Student: The target is a bacterial DNA methylase: MAKELDLSEKRLEHLESVIQKYRQDFYSVGKALKEIQHARHYQKLSFKTFESYVNTRWDMSKSHAYRLIEAISVIDNLSPIGEVLPKNEAQTRPLTRLDPFSQKKVWGKFLKTNKPLSALNIKKFVAAHLGESKKTSRYIEVISEDYKEAVDLMISQIVIAQNDRWKSTSQKTALYWNKVIKEKILWE

The starting minibinder is: SEEEELDRIFREFKRGLDRVAERRPEMSREEIFEALRRVFRESQRKMIALQLEVRRRRRRRRRRR

Predicted complex (target, then binder):
Amino acid sequence: MAKELDLSEKRLEHLESVIQKYRQDFYSVGKALKEIQHARHYQKLSFKTFESYVNTRWDMSKSHAYRLIEAISVIDNLSPIGEVLPKNEAQTRPLTRLDPFSQKKVWGKFLKTNKPLSALNIKKFVAAHLGESKKTSRYIEVISEDYKEAVDLMISQIVIAQNDRWKSTSQKTALYWNKVIKEKILWE
Amino acid sequence: SEEEELDRIFREFKRGLDRVAERRPEMSREEIFEALRRVFRESQRKMIALQLEVRRRRRRRRRRR
Repeated sequence: MAKELDLSEKRLEHLESVIQKYRQDFYSVGKALKEIQHARHYQKLSFKTFESYVNTRWDMSKSHAYRLIEAISVIDNLSPIGEVLPKNEAQTRPLTRLDPFSQKKVWGKFLKTNKPLSALNIKKFVAAHLGESKKTSRYIEVISEDYKEAVDLMISQIVIAQNDRWKSTSQKTALYWNKVIKEKILWE
Repeated sequence: SEEEELDRIFREFKRGLDRVAERRPEMSREEIFEALRRVFRESQRKMIALQLEVRRRRRRRRRRR
């Protein structure tokens, strides 16, 4: 009874390990595809394009091959910041929307949430980051437009300044602008 | 500190003005205007972004005692 249940648990653990290994091998496959593409190794088998190579040789769609290659770029970008990495291609996919710097920043923040490592949780977190970033950018643009006329007036004063006084005029204007920004924008 | 971040933005702004001053003899009046506008807007955007970050930091500190 207890021994049979223990063997069943060991069998399940083994079967899960086989599934896990397959899911994690995407990195090795993606790395191989990336090198074959960049070094044009597919030409040694008389394929003219990487796409025809993956389709004919491996029965793999062009989009699937490129997703694996993109996943490698994400993994390689994240590797220097820690040992916890996306476990499959699906988990890397939401991060491909971000530039490399944002990938590192957002991944670090996601790990601090201690949420389960799933493609869905990563996707939701990235979507929230992108929405917050867009709102912040729109707010900055709206506020900047409120000062456009004042900025244009200050620029006009610099443009008409005498040559010998141009640097001092621009420096005085810069000090005034800094004061205005501190009082109007940083207040409270 | 917030003052150090503001000083950095201001130094970058002054350097931007100096670059326009150095190139000014080679530029039309309209080119000077647009170059200066870019310098002012970039500095303004950085200051507004800093303001938002400062407000977020202060709200997090007020929730912790």

Tutor: All the structures and binding outcomes here are predicted rather than measured.

Student: What does the first trial, V20D in the binder's first helix, do?

Tutor: It is expected to reduce affinity. Val20 rests against the target's Trp166, and with aspartate there the binder has no reliable placement. A charged carboxylate probably suits that aromatic surface poorly. The starting design remains the template, meaning the best design so far.

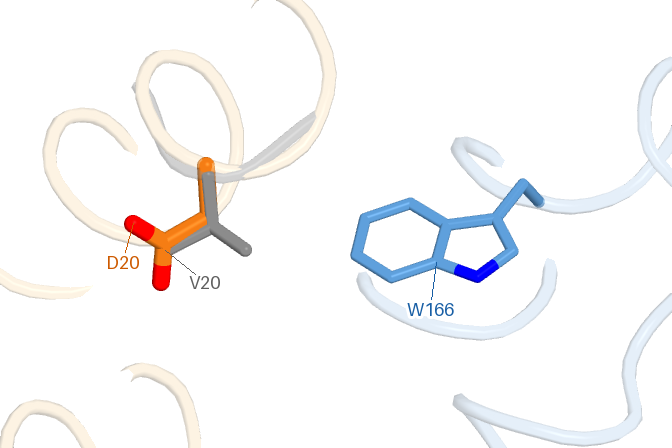
V20D laid onto the earlier pose near target Trp166, with the old side chain gray, the new one orange and the target blue. Throughout, dashed lines are the polar contacts of just the one model drawn; the description keeps to bonds found in a majority of the models.

Student: What about K14M, in the same helix?

Tutor: It outperforms the template in silico and is carried forward. Lys14 has no lasting contact, whereas Met14 lies against the target's Gln171. Methionine is similarly long but uncharged, so it is probably easier to tuck into the interface.

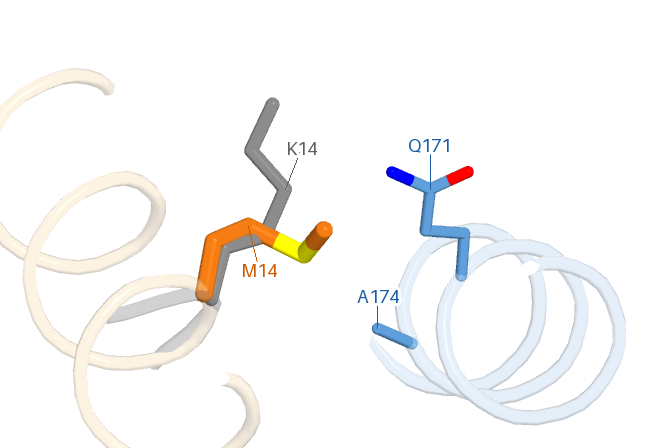
K14M with target Gln171 and Ala174.

Student: And S43Y, in the second helix?

Tutor: This edit is expected to enhance affinity greatly, and it joins the template. Ser43 has no consistent partner. Tyr43 reaches the target's Trp177, Asn178 and Ile181 and hydrogen-bonds to Asn178. The longer side chain seems to bridge a gap that serine cannot, offering both a ring and a polar tip.

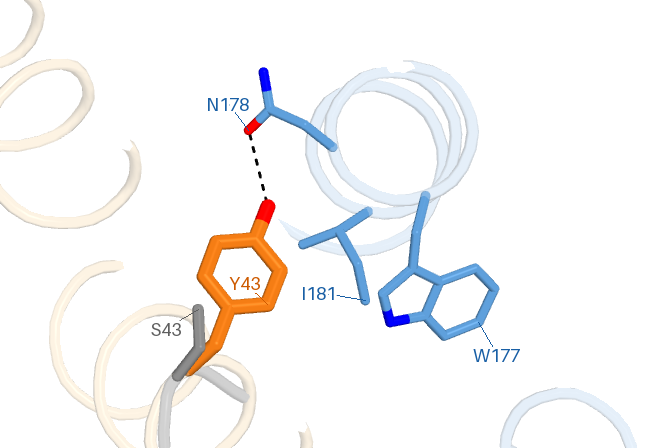
S43Y with target Trp177, Asn178 and Ile181.

Student: How does R29E, early in the second helix, fare?

Tutor: It underperforms in silico, so Arg29 stays. Both side chains lean on the target's Val159, and the binder's Phe13 and Gln44 even gain contact with target Trp177. The charge reversal may matter, but the contacts don't explain the loss.

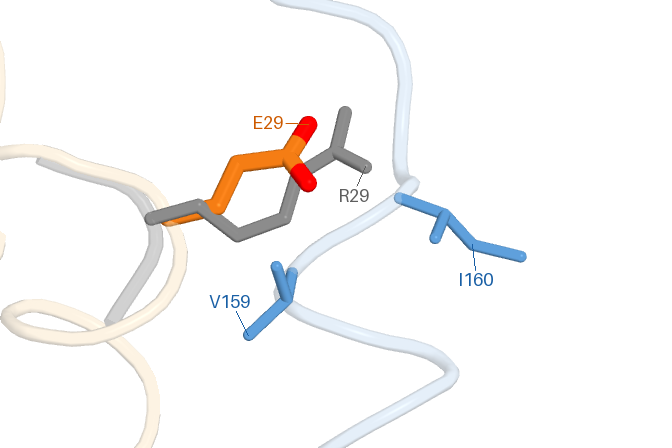
R29E with target Val159 and Ile160.

Student: What happens with R24F, late in the first helix?

Tutor: It is expected to reduce affinity sharply and is dropped. Arg24 hydrogen-bonds to the target's Asn163 and lies along Trp166. With phenylalanine, the binder's position becomes uncertain. That ring cannot donate a hydrogen bond, which suggests arginine's polar end helps anchor the helix.

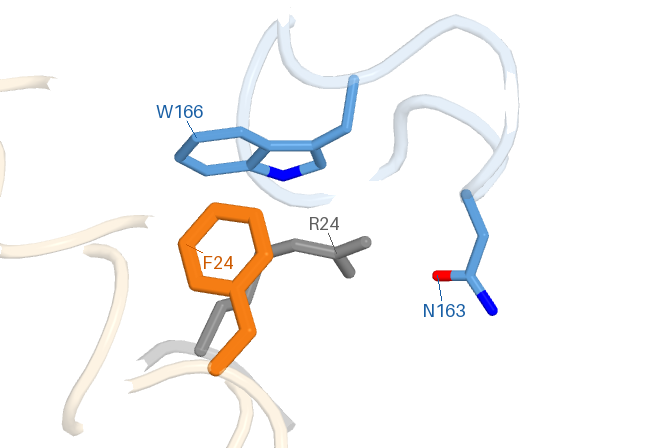
R24F laid onto the earlier pose, with target Asn163 and Trp166.

Student: And Q44L, midway along the second helix?

Tutor: Predicted affinity is about unchanged, so the template keeps Gln44. Glutamine only grazes the target's Ser144, Tyr147, Val151 and Trp177, while leucine settles against Ser144, Tyr147, Trp177 and Ile181. Leucine looks suited to this largely nonpolar patch, yet the closer fit brings no clear benefit.

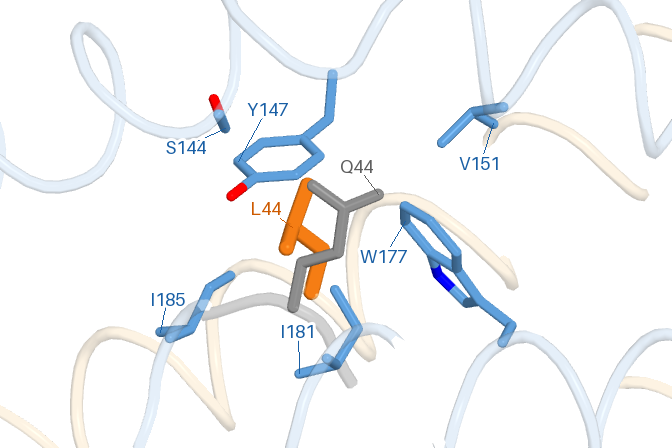
Q44L with target Ser144, Tyr147, Val151, Trp177, Ile181 and Ile185.

Student: What does I32V do in that helix?

Tutor: It performs like the template in silico and is not kept. Either residue only brushes the target's Val159 and Trp166, so losing a carbon probably costs little.

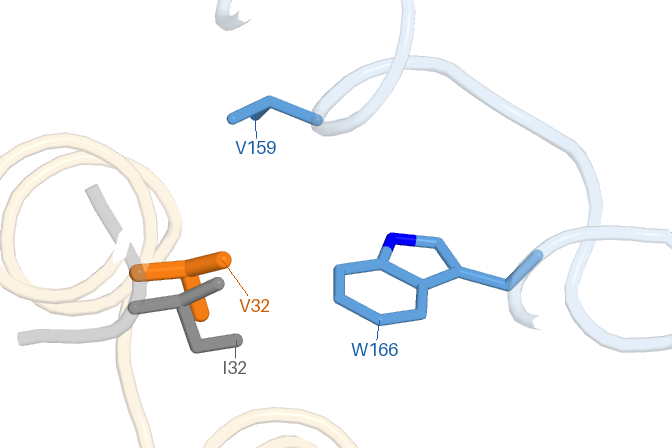
I32V with target Val159 and Trp166.

Student: The next trial combines F10A, R29E and Q51K. How does it go?

Tutor: Together they leave expected affinity about level, and none is adopted. In the first helix, Phe10 covers the target's Ala174, Leu175 and Asn178, while Ala10 merely skims Asn178. Glu29 still meets target Val159, and Lys51 preserves glutamine's contacts. New contacts from binder Phe13 to target Trp177 and binder Leu17 to target Ala174 might offset the missing ring, but this trial cannot separate the effects.

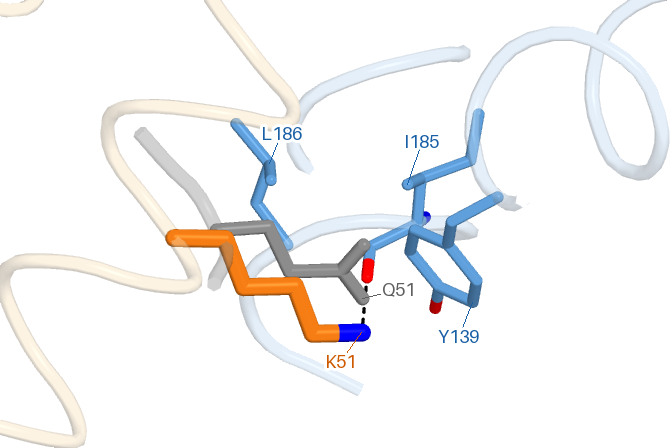
Q51K with target Tyr139, Ile185 and Leu186.

Student: And Q51K alone?

Tutor: It ties with the template in silico, so Gln51 remains. At this second-helix position, both residues hydrogen-bond to the backbone of the target's Ile185 and lie against Ile185 and Leu186. Either long hydrogen-bond donor seems to serve.

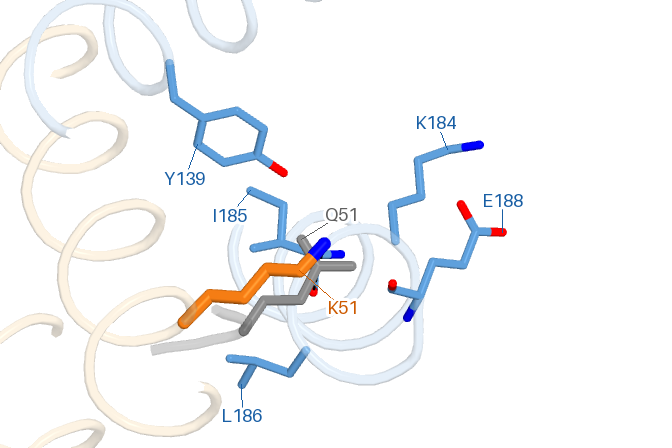
Q51K with target Tyr139, Lys184, Ile185, Leu186 and Glu188.

Student: What about E34A, also in the second helix?

Tutor: No real change in affinity is expected, and the template stands. Neither glutamate nor alanine engages the target consistently, which probably makes the charge dispensable.

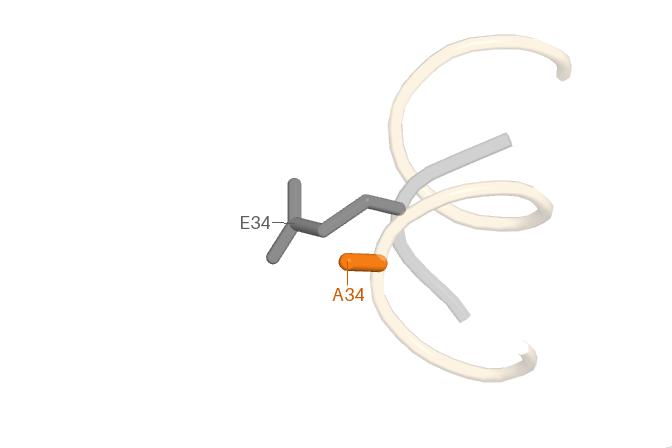
E34A, with no target residue close enough to draw.

Student: How does Y43H compare?

Tutor: It comes out roughly even in silico, and Tyr43 stays. His43 gives up tyrosine's contacts with the target's Trp177 and Ile181 but still touches Asn178 and hydrogen-bonds to it. Since serine does much worse than tyrosine, reaching Asn178 may be what matters most here.

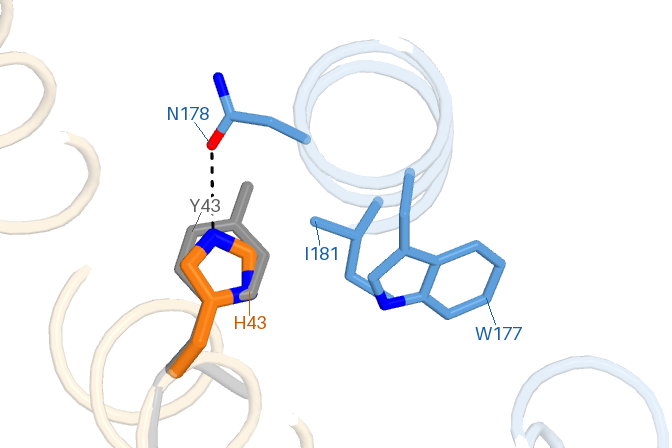
Y43H with target Trp177, Asn178 and Ile181.

Student: And D18Y, in the first helix?

Tutor: Expected affinity hardly moves, so the edit is left behind. Asp18 lightly touches the target's Lys167 and Gln171, while Tyr18 sits more fully against Lys167. A ring can cover lysine's hydrocarbon stem, but that may only make up for losing a favorable negative charge.

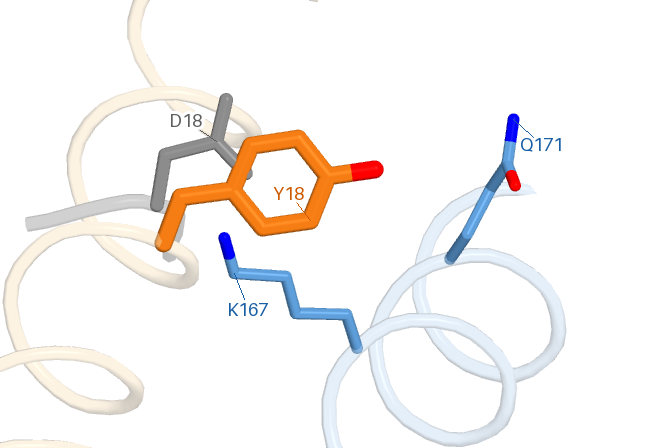
D18Y with target Lys167 and Gln171.

Student: What about its neighbor, with L17G?

Tutor: That underperforms badly in silico, so Leu17 is retained. Leucine makes only glancing contact with the target's Trp166, Ser170 and Ala174. With glycine, however, the binder shifts, and Gly17 just grazes target Tyr176. The binder's Phe10, Met14 and Val20 lose their contacts with Ala174, Gln171 and Trp166, respectively. Glycine removes bulk and tends to destabilize helices, so leucine probably holds the first helix in position.

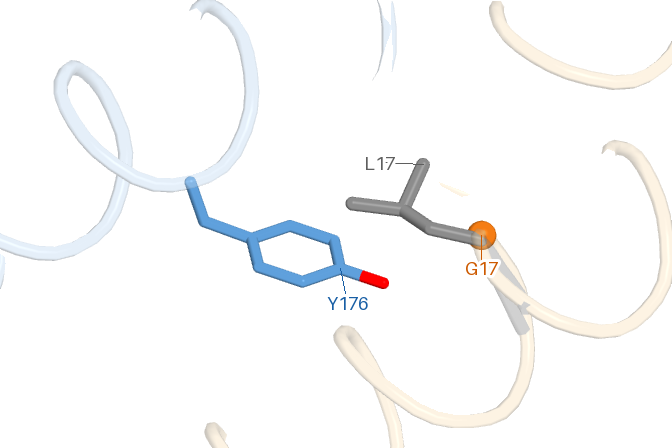
L17G near target Tyr176, with the old binder laid onto the new pose.

Student: What does D7E do, early in that helix?

Tutor: It makes little difference in silico, and Asp7 stays. The edit lengthens the side chain and keeps its charge, but neither version finds a regular partner on the target.

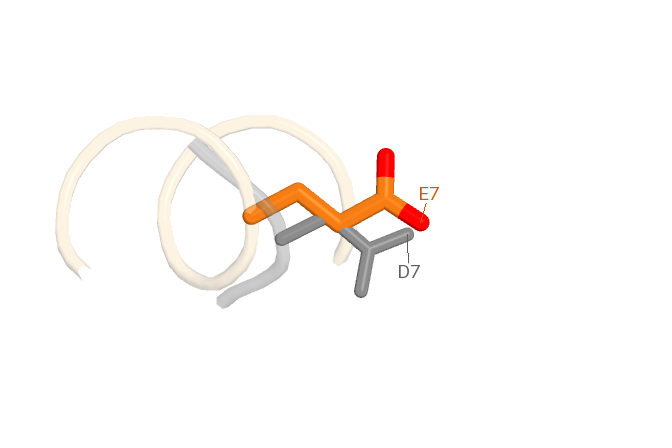
D7E, with no target residue near enough to show.

Student: How do R41A, Q44L and V54I fare together in the second helix?

Tutor: They are expected to enhance affinity, and all three enter the template. Position 41 has no persistent contact as arginine or alanine. Leu44 replaces glutamine's light touches with closer packing against the target's Ser144, Tyr147 and Ile181. Ile54 just reaches target Leu186, where valine has no stable contact. Elsewhere, binder Phe13 meets target Trp177, and binder Arg58 hydrogen-bonds to the backbone of target Glu188. Q44L alone is neutral and the others are never tried singly, so the credit belongs to the combination.

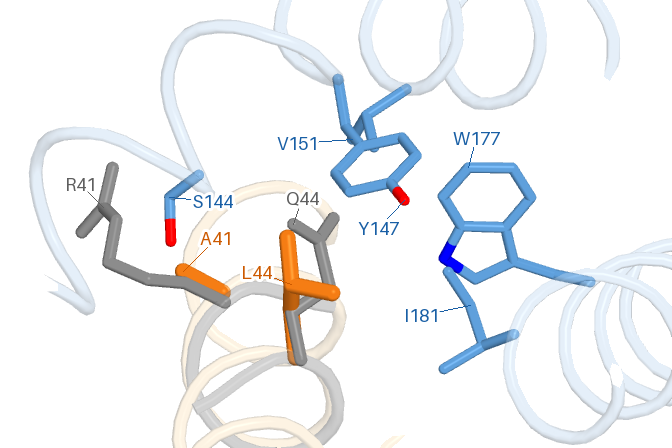
Q44L and R41A with target Ser144, Tyr147, Val151, Trp177 and Ile181.

Student: What does R29E do on this template?

Tutor: Here it is about neutral in silico and is not adopted. Contact with the target's Val159 persists, although binder Arg37 loses target Ile155 and binder Arg58 loses its bond to Glu188. The earlier penalty therefore seems to depend on the surrounding design.

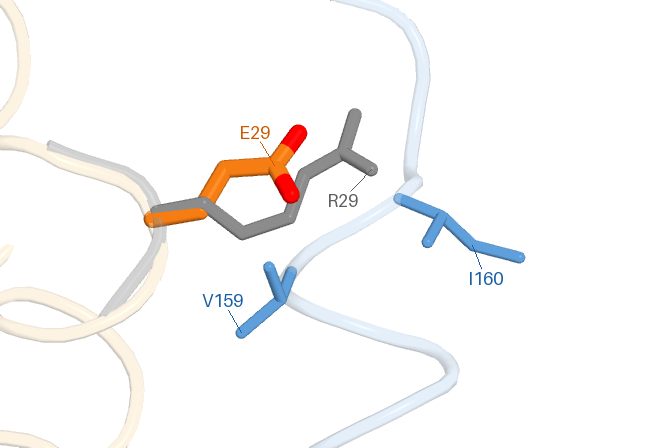
R29E beside target Val159 and Ile160.

Student: And R15A, F33I and R38E together?

Tutor: Predicted affinity stays much the same, as does the template. Position 15 in the first helix and position 38 in the second have no sustained contact before or after. Phe33 spans the target's Asp152, Ile155 and Val159, whereas Ile33 keeps only Ile155. A smaller hydrophobic residue appears adequate, at least in this combination.

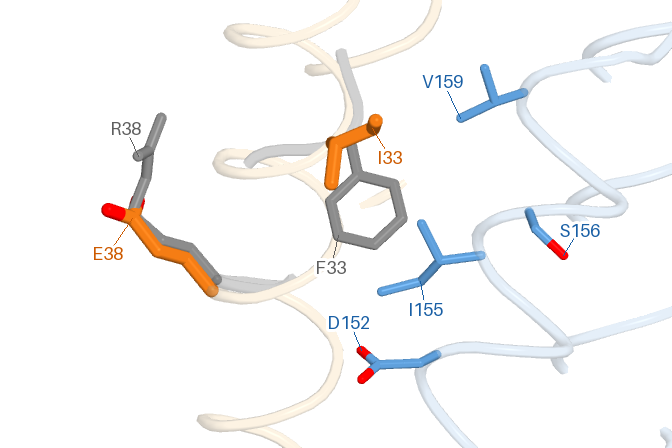
F33I and R38E with target Asp152, Ile155, Ser156 and Val159.

Student: Which design is best overall?

Tutor: The one carrying K14M, R41A, S43Y, Q44L and V54I. It far outperforms the starting design in silico, with a confidently predicted interface.

Its sequence is: SEEEELDRIFREFMRGLDRVAERRPEMSREEIFEALRRVFAEYLRKMIALQLEIRRRRRRRRRRR

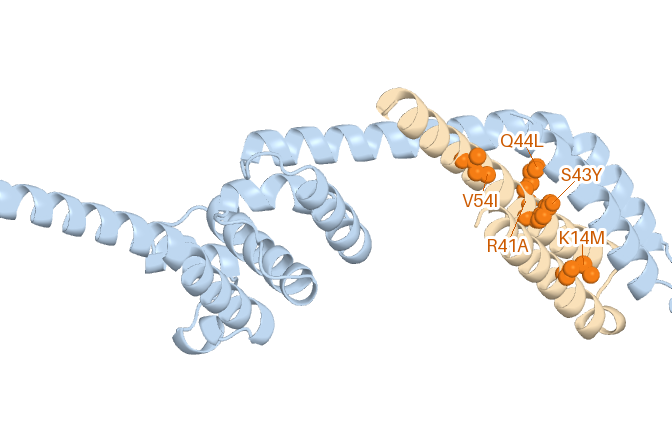
The final complex, with the target pale blue, the binder pale orange and side chains that differ from the start as orange spheres.

Student: So what does this target want from a binder?

Tutor: The predictions favor two helices presenting a mostly hydrophobic face with a few polar anchors. On the first, they favor nonpolar Val20 against the target's Trp166, Arg24 bonding to Asn163, uncharged Met14 beside Gln171, and Leu17 as a likely support.

On the second, they favor a hydrogen-bonding ring at position 43, tyrosine or histidine, that reaches the target's Asn178. Leu44 is favored in company with Ala41 and Ile54. The binder's Leu36, Phe40 and Ile48 cover hydrophobic target residues including Ile155, Trp177 and Ile140, though no trial tests them.

Binder positions 7, 18, 32, 34 and 51 tolerate the edits tried, and extra contact alone does not ensure better predicted affinity. The predictions argue against aspartate at 20 and especially against phenylalanine at 24 or glycine at 17, while glutamate at 29 is neutral at best.